A surface that mixes greasy side chains with charged, flexible loops poses a chemical problem: a binder must cover the nonpolar parts without leaving polar groups stripped of water and unpaired. Here that surface belonged to riboflavin kinase from Clostridia, possibly a single domain of it, and the binder was a nanobody. All structures and binding effects described here were predicted by computation, not measured.

Target sequence: MKEQFSFTGRVIEGHHLGHTLGFPTANIVVTPGERVPSFGVYAAWVTLPDGSRHAAVTNLGVRPTVEEAGALWVESYLLDFSGDLYGQELTVTLCHFLRPEQRFPSVEALRQAIAKNADEARALLLGEKETPASEDP

Starting nanobody: EVQLVESGGGLVQAGGSLGLSCSASGLLLSFYTAGWYRQAPGKQREFVARITGGGSTNYADTVKGRFTISRDNAKNTVYLQMNSLKPEDTAVYYCSSDAPFMGPYWGQGTLVTVSS

Predicted structure:
């Protein structure tokens, strides 16, 4: 049986840029177990305290702003969700690796990359077709 | 391209004060968590202070009450005011910034030397 990586933690304040750009994130900091998957961006499921489950684009990595050495930064943009998750306990289950972490030359490049990852996650987790690039706004 | 540039380092006597600045280009620090780290010779880089996009601040225990982090959004600049400096505060001070789904950015560092 193939083990799935799941992380549980309480949502903390993260970057305000995501909210401003239309992809707010729910961020948790977790202590790693014995095995840690590759750092990067995943299509993932996020489970809320009420048991509901949402498709997400999740970044797994480390951040200099996290004081605990070796702690994992798990940053999830929940698709088709609106609401304030601050302080709530979430479980994030990684499903499909999409790309490694990247640096971007601009905020617009970042926005485009996250939008693409969201389309990929919808296709993989929800069975939705990706919209051709020439037809997007 | 993203750049973080520290300035304000130098030599100061113990008990004195020094202000550091970190200017950013290519990103808006007001949306990012930004912070200061320091590295003394032969030691690992350690956390000093951070300020979130929402303005919440955190400090290492060793600097609480002496150091203050602040941000000027109009100048896209983060500051570290260091008071009551001690010889053990001697280090290269680095500015960093986190952004969603991106690896962290680091400045080149500015040397602070506190003489006894």
């Amino acid at each position: 049986m193939k083990e799935q990586f799941s992380f549980t933690g309480r949502v903390i304040e993260g970057h305000h840029l995501g909210h401003t750009l239309g992809f707010p994130t729910a961020n948790i900091v977790v202590t790693p177990g014995e095995r840690v998957p590759s750092f990067g961006v995943y299509a993932a499921w996020v489970t809320l305290p009420d048991g509901s489950r949402h498709a997400a684009v999740t970044n797994l990595g480390v951040r200099p702003t996290v004081e605990e050495a070796g702690a994992l930064w798990v940053e999830s943009y929940l698709l088709d969700f609106s609401g304030d998750l601050y302080g709530q306990e979430l479980t994030v289950t990684l499903c499909h690796f999409l790309r490694p972490e990247q640096r971007f030359p601009s905020v617009e490049a970042l926005r485009q990359a996250i939008a693409k990852n969201a389309d990929e996650a919808r296709a993989l987790l929800l069975g939705e077709k990706e919209t051709p690039a020439s037809e997007d706004p | 391209e993203v750049q973080l540039v520290e300035s304000g380092g130098g030599l100061v006597q113990a008990g004195g004060s020094l202000g550091l600045s970190c200017s950013a280009s290519g990103l808006l620090l007001s949306f990012y968590t930004a912070g200061w780290y320091r590295q003394a010779p032969g030691k690992q880089r350690e956390f000093v202070a951070r300020i979130t996009g929402g303005g919440s601040t955190n400090y290492a225990d060793t600097v609480k009450g002496r150091f203050t982090i602040s941000r000027d959004n109009a100048k896209n600049t983060v500051y570290l005011q260091m008071n009551s400096l001690k010889p053990e505060d001697t280090a290269v001070y680095y500015c960093s910034s986190d952004a969603p789904f991106m690896g962290p950015y680091w400045g080149q560092g500015t040397l602070v030397t506190v003489s006894s």

Residues are numbered sequentially along each chain, not by an antibody scheme. Mutations always refer to the nanobody.

Round 1 introduced S96Q and F101P in CDR3. The starting design had no reliable pose, so neither old residue had known contacts. The variant underperformed in silico and was dropped. It also lacked a reliable pose, leaving no contacts to explain why.

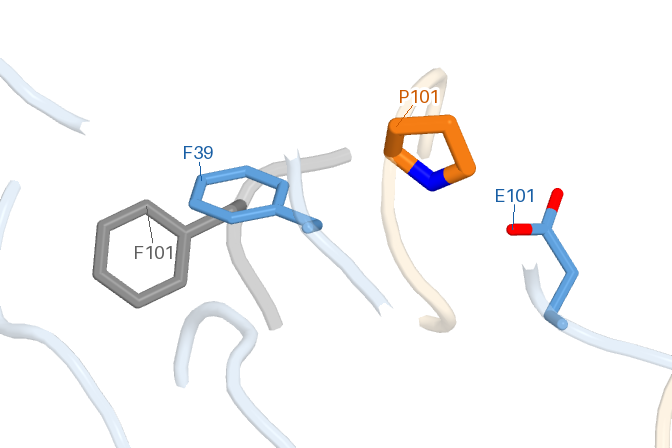
F101P near target Phe39 and Glu101, with the old binder laid onto the new pose; old side chains are gray, new ones orange and target residues blue. These views use one predicted model apiece and draw its polar contacts as dashes; the text goes by what most predictions agree on, which may be fewer bonds.

Round 2 returned to the start and replaced two small CDR3 residues, also without known contacts, through A99L and G103L. This gave a better predicted binder, which became the best design so far. Leu99 rested on target Leu110, while Leu103 lay along target Glu101, Gln102 and Arg103 and formed a main-chain hydrogen bond with Gln102. The added nonpolar surface probably helped seat the loop, though the credit could not be divided.

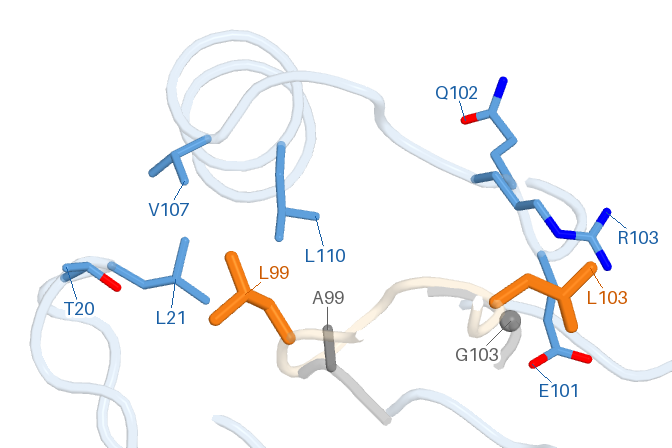
A99L and G103L with target Leu110 and Glu101 to Arg103.

Round 3 tested F101L. The binder's Phe101 had touched target Thr25, Val41, Val57, Thr58, Asn59, Glu75, Tyr77 and Ile114, with its backbone bonded to Glu75 and Arg99. The mutation was computed to be highly favorable and was kept. Leu101 contacted target Phe23, Thr25, Glu75 and Ile114, retaining the Glu75 bond. Its neighbors Pro100, Met102 and Pro104 gained contacts with target Gly18, Arg103 and Arg63, respectively. Leucine itself touched less, but apparently let the whole loop settle better.

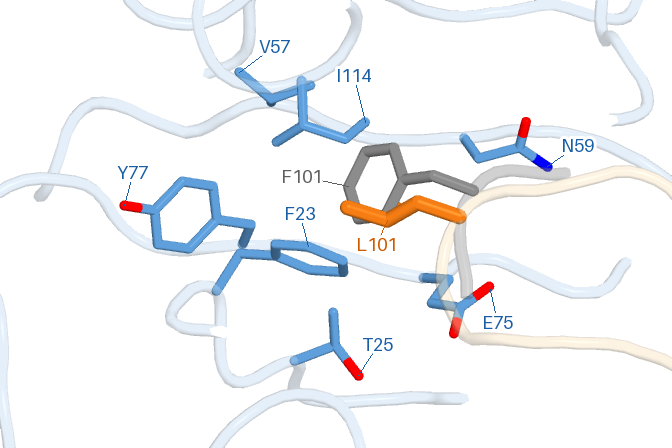
F101L among target Phe23, Thr25, Glu75 and Ile114.

Round 4 combined Y32I in CDR1 with T52Y in CDR2. Tyr32 had hydrogen-bonded to the backbone of target Phe104, Pro105 and Ser106, whereas Thr52 only grazed target His15. The pair was expected to hurt greatly and was discarded. Ile32 touched target Leu17 instead, Tyr52 found no stable partner, and contacts with target Phe23, Pro105 and Val107 disappeared elsewhere. Losing Tyr32 may have loosened that edge of the interface.

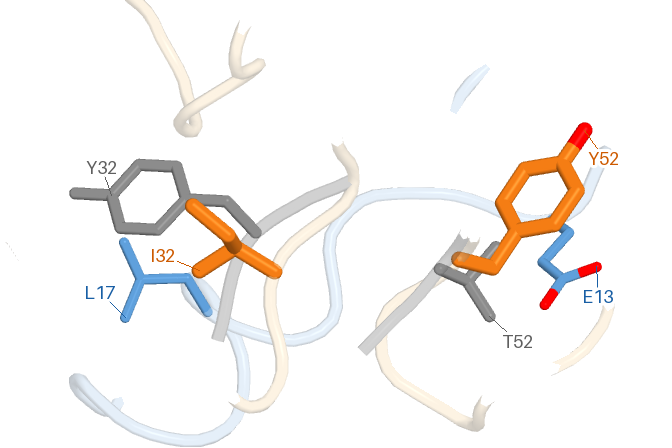
Y32I and T52Y near target Glu13 and Leu17, with the old binder laid onto the new pose.

Round 5 applied L101F and L103P to the leucines lying against target Phe23 and Ile114 and along target Glu101 to Arg103. The result was a far poorer predicted binder. Phe101 recovered most of its earlier contacts. Pro103 bonded to target Arg103 but lost the Gln102 bond, plausibly because proline has no backbone NH. A new salt bridge from binder Asp98 to target Arg63 did not compensate.

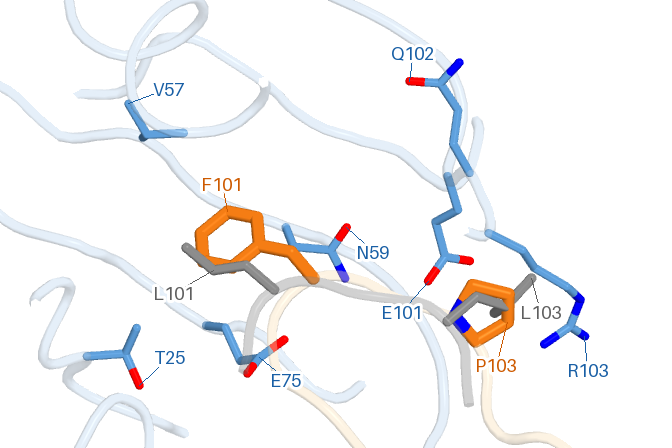
L101F and L103P with target Thr25, Val57 and Glu101 to Arg103.

Round 6 paired Y32L with L103W, replacing two residues that bonded to target backbone, around Pro105 and at Gln102. The variant underperformed badly in silico. No dependable pose remained, so either the missing tyrosine or the bulky tryptophan could have been responsible.

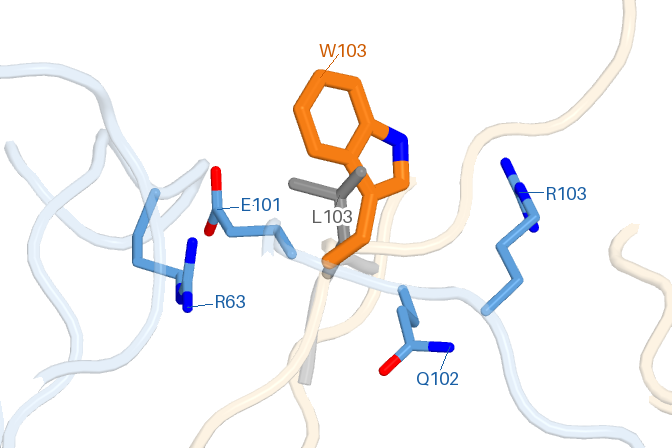
L103W near target Arg63 and Glu101 to Arg103.

Round 7 tried T33W in CDR1 together with T52Y. Thr33 had rested on target His15, which Thr52 brushed. The combination was computed to be unfavorable and was set aside. Trp33 touched both His15 and Leu17 of the target, while Tyr52 again made no lasting contact. These contacts did not explain the decline.

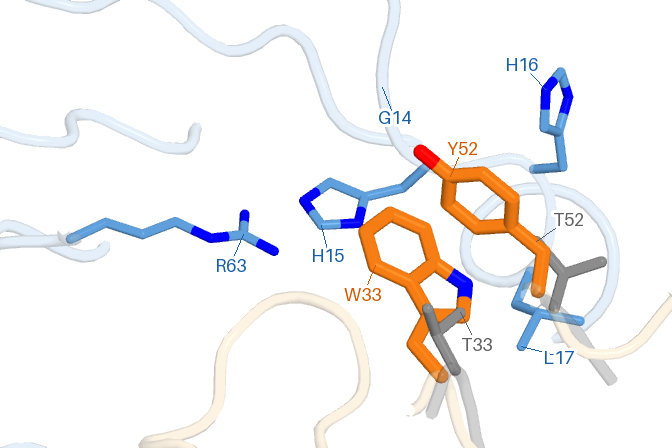
T33W and T52Y beside target Gly14 to Leu17.

Round 8 made Y32F alone, removing the hydroxyl that bonded to the backbone of target Phe104 to Ser106. Predicted binding was about unchanged, and Tyr32 was retained. Phe32 lay against target Pro105 and Ser106, and binder Leu27 also settled on Pro105, though contacts with target Gly18 and Arg63 were lost. Ring packing apparently could stand in for the hydrogen bonds.

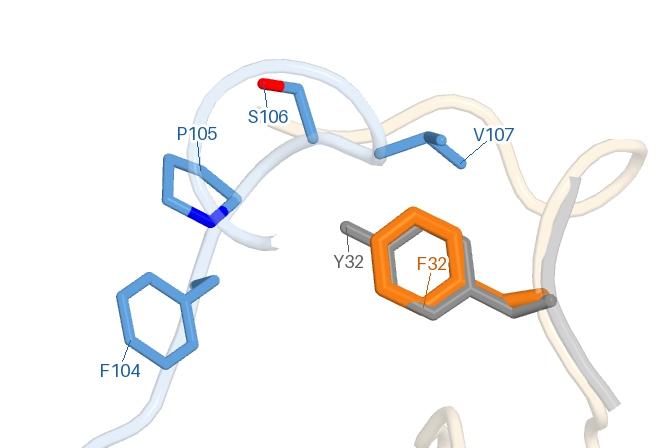
Y32F beside target Phe104 to Val107.

Round 9 replaced the same backbone-bonding tyrosine through Y32M. This was expected to hurt severely, and no trustworthy pose emerged. Since phenylalanine was tolerated and flexible methionine was not, the position probably needed a flat aromatic ring rather than just a hydrophobic group.

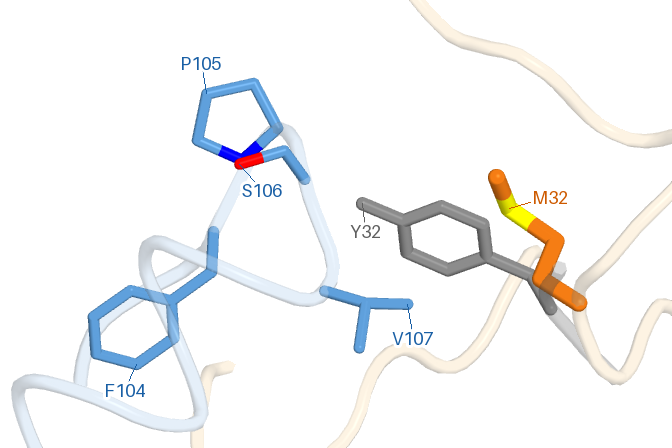
Y32M near target Phe104 to Val107, with the variant laid onto the earlier design's pose.

Round 10 brought L27Q in CDR1 and L99M in CDR3. Leu27 had only skimmed target Pro105, but Leu99 now nestled among the helical target residues Leu17, Leu21, Val107 and Leu110. The variant fell far below the best design so far in silico. Gln27 had no steady partner, Met99 kept only Leu110, and binder Tyr32 lost its bonds to Phe104 and Pro105. Branched leucine may have filled this patch better, although L27Q could also have contributed.

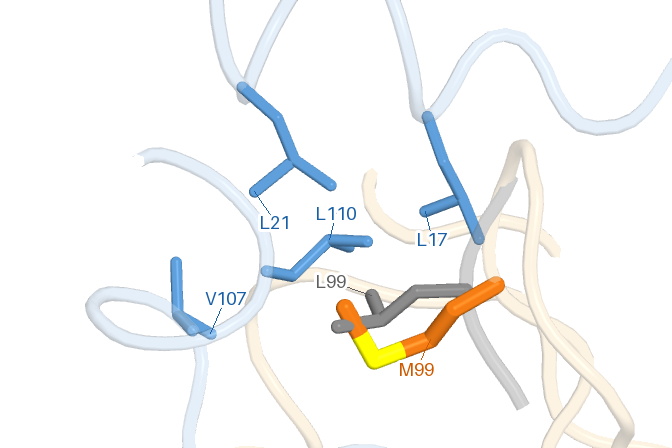
L99M with target Leu17, Leu21, Val107 and Leu110.

Round 11 introduced L101W and L103D, at the positions facing target Phe23 and Ile114 and target Glu101 to Arg103. The pair was computed to be strongly unfavorable, leaving no reliable pose. Tryptophan may have been too large, or aspartate poorly suited to lying near target Glu101.

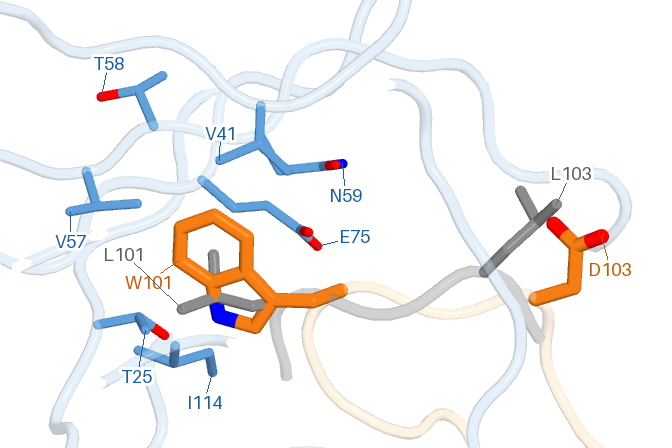
L101W and L103D, with target Thr25, Val57, Glu75 and Ile114 drawn.

Round 12 tested L101T alone, altering the residue that touched target Phe23, Thr25, Glu75 and Ile114. It produced a much poorer predicted binder with no dependable pose. Threonine, short and branched close to the backbone, probably could not fill the space that leucine had occupied.

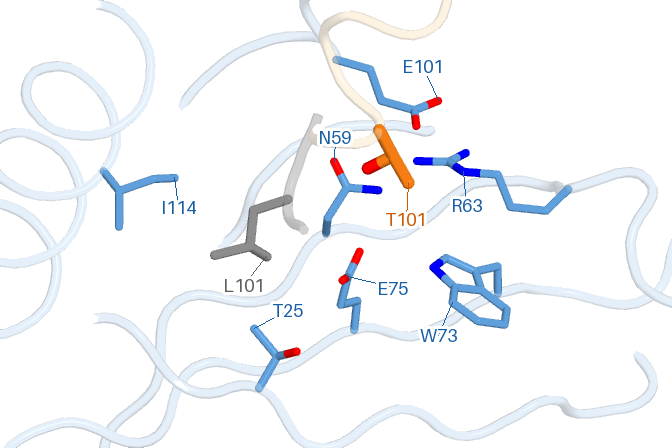
L101T near target Thr25, Glu75 and Ile114, with the variant laid onto the earlier design's pose.

Round 13 combined F31E in CDR1 and G53S in CDR2. Phe31 had leaned on target Val107, and Gly53 had no steady contact. The variant outperformed its parent in silico and became the best design so far. Glu31 still touched Val107 and added a hydrogen bond to its backbone. Ser53 grazed target Leu17, and binder Arg50 gained a salt bridge with target Glu13. Val107 lies at the start of a helix, where free backbone NH groups often welcome a carboxylate. That may explain the gain, but neither mutation was tested alone.

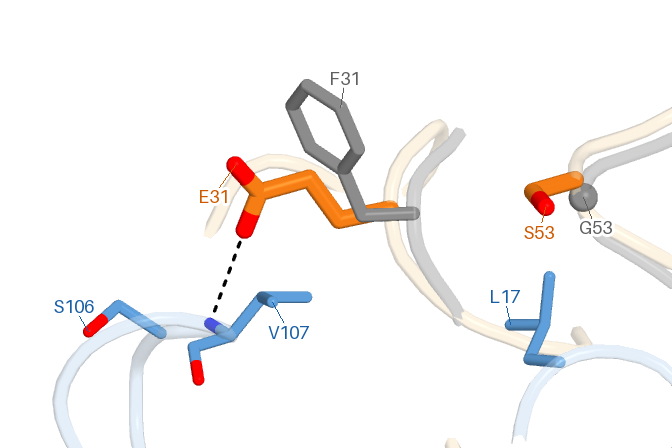
F31E and G53S with target Leu17, Ser106 and Val107.

Round 14 made Y32V and P104Q on this new background. Tyr32 bonded to the backbone around target Pro105, while the binder's Pro104 touched target Arg63 and bonded through its backbone to Arg103. The mutations were expected to hurt greatly, and the pose became unreliable. This fitted a need for the ring at position 32, though losing proline's rigidity may also have mattered.

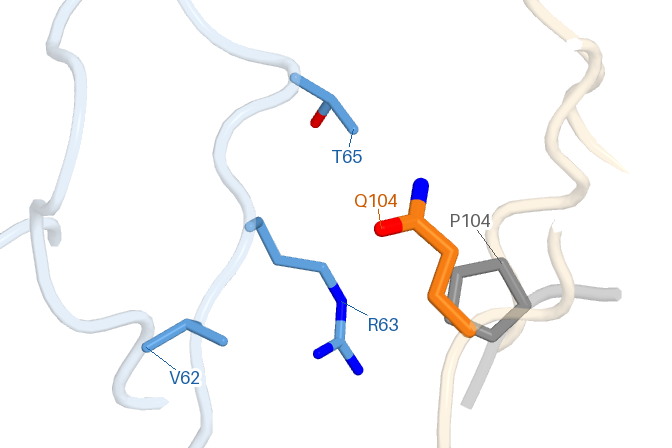
P104Q near target Val62, Arg63 and Thr65.

Round 15 substituted L101Q and L103K for the leucines against target Ile114 and along target Glu101 to Arg103. The variant underperformed in silico and was not kept. Gln101 still reached Ile114 and bonded to the backbone of target Val57 and Glu75. Lys103 preserved leucine's contacts but brought positive charge close to target Arg103, and the salt bridge to target Glu13 vanished. Repulsion and the cost of burying an amide may have outweighed the new bonds.

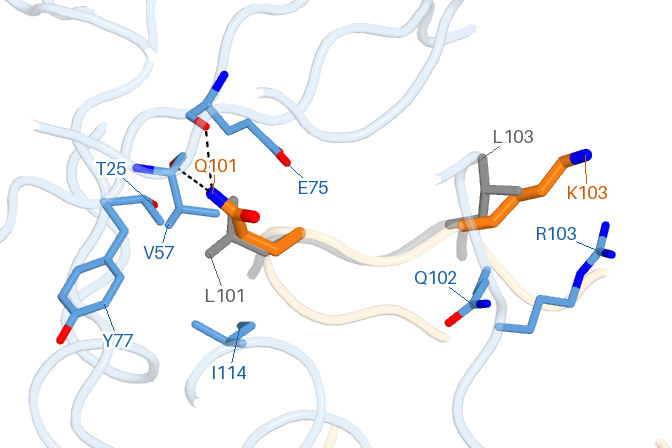
L101Q and L103K with target Val57, Glu75, Arg103 and Ile114.

Round 16 tried L103V and Y105I in CDR3. Leu103 had bonded to target Gln102, and Tyr105 had covered target Arg103, Phe104 and Pro105. The pair was computed to be highly unfavorable. The pose shifted: Val103 kept its packing but lost the bond, Ile105 had no stable contact, and binder Glu31 left target Val107. The smaller, beta-branched side chains probably supported this stretch of the loop less well.

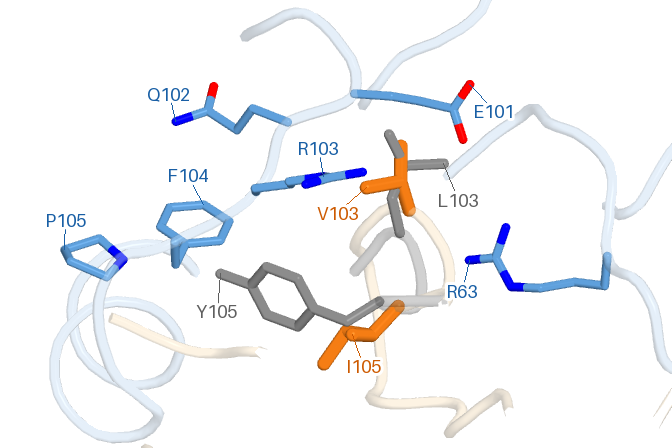
L103V and Y105I with target Arg63 and Glu101 to Pro105.

The best design overall came from round 13 and carried F31E, G53S, A99L, F101L and G103L. It was a far better predicted binder than the start, with a confidently modelled interface.

Final nanobody: EVQLVESGGGLVQAGGSLGLSCSASGLLLSEYTAGWYRQAPGKQREFVARITSGGSTNYADTVKGRFTISRDNAKNTVYLQMNSLKPEDTAVYYCSSDLPLMLPYWGQGTLVTVSS

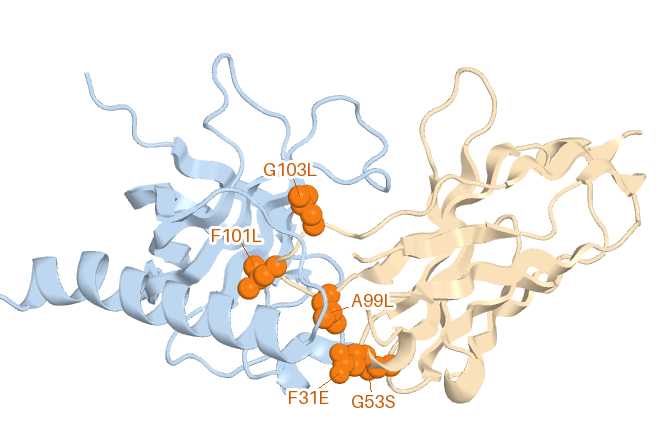
The final complex, with the target pale blue, the binder pale orange and the side chains that differ from the start as orange spheres.

For this target, the predictions favored an interface carried by a largely nonpolar CDR3. Leucine suited position 99 against target Leu17, Val107 and Leu110, position 101 between target Phe23 and Ile114, and position 103 along target Glu101 to Arg103. Binder Pro100, Met102, Pro104 and Tyr105 extended that surface, while framework residues touched target Pro64, Thr65 and Pro105. In CDR1, the predictions favored an aromatic ring at position 32 and, less certainly, glutamate at position 31 beside the backbone of target Val107.

The clearest things to avoid were methionine at position 32 and phenylalanine or threonine at position 101. Paired mutations also cautioned against other nonaromatic residues at 32, charge or proline at 103, tyrosine at 52 and removing the ring at 105. Throughout, predicted binding seemed to depend more on how well a side chain fitted than on how many residues it touched.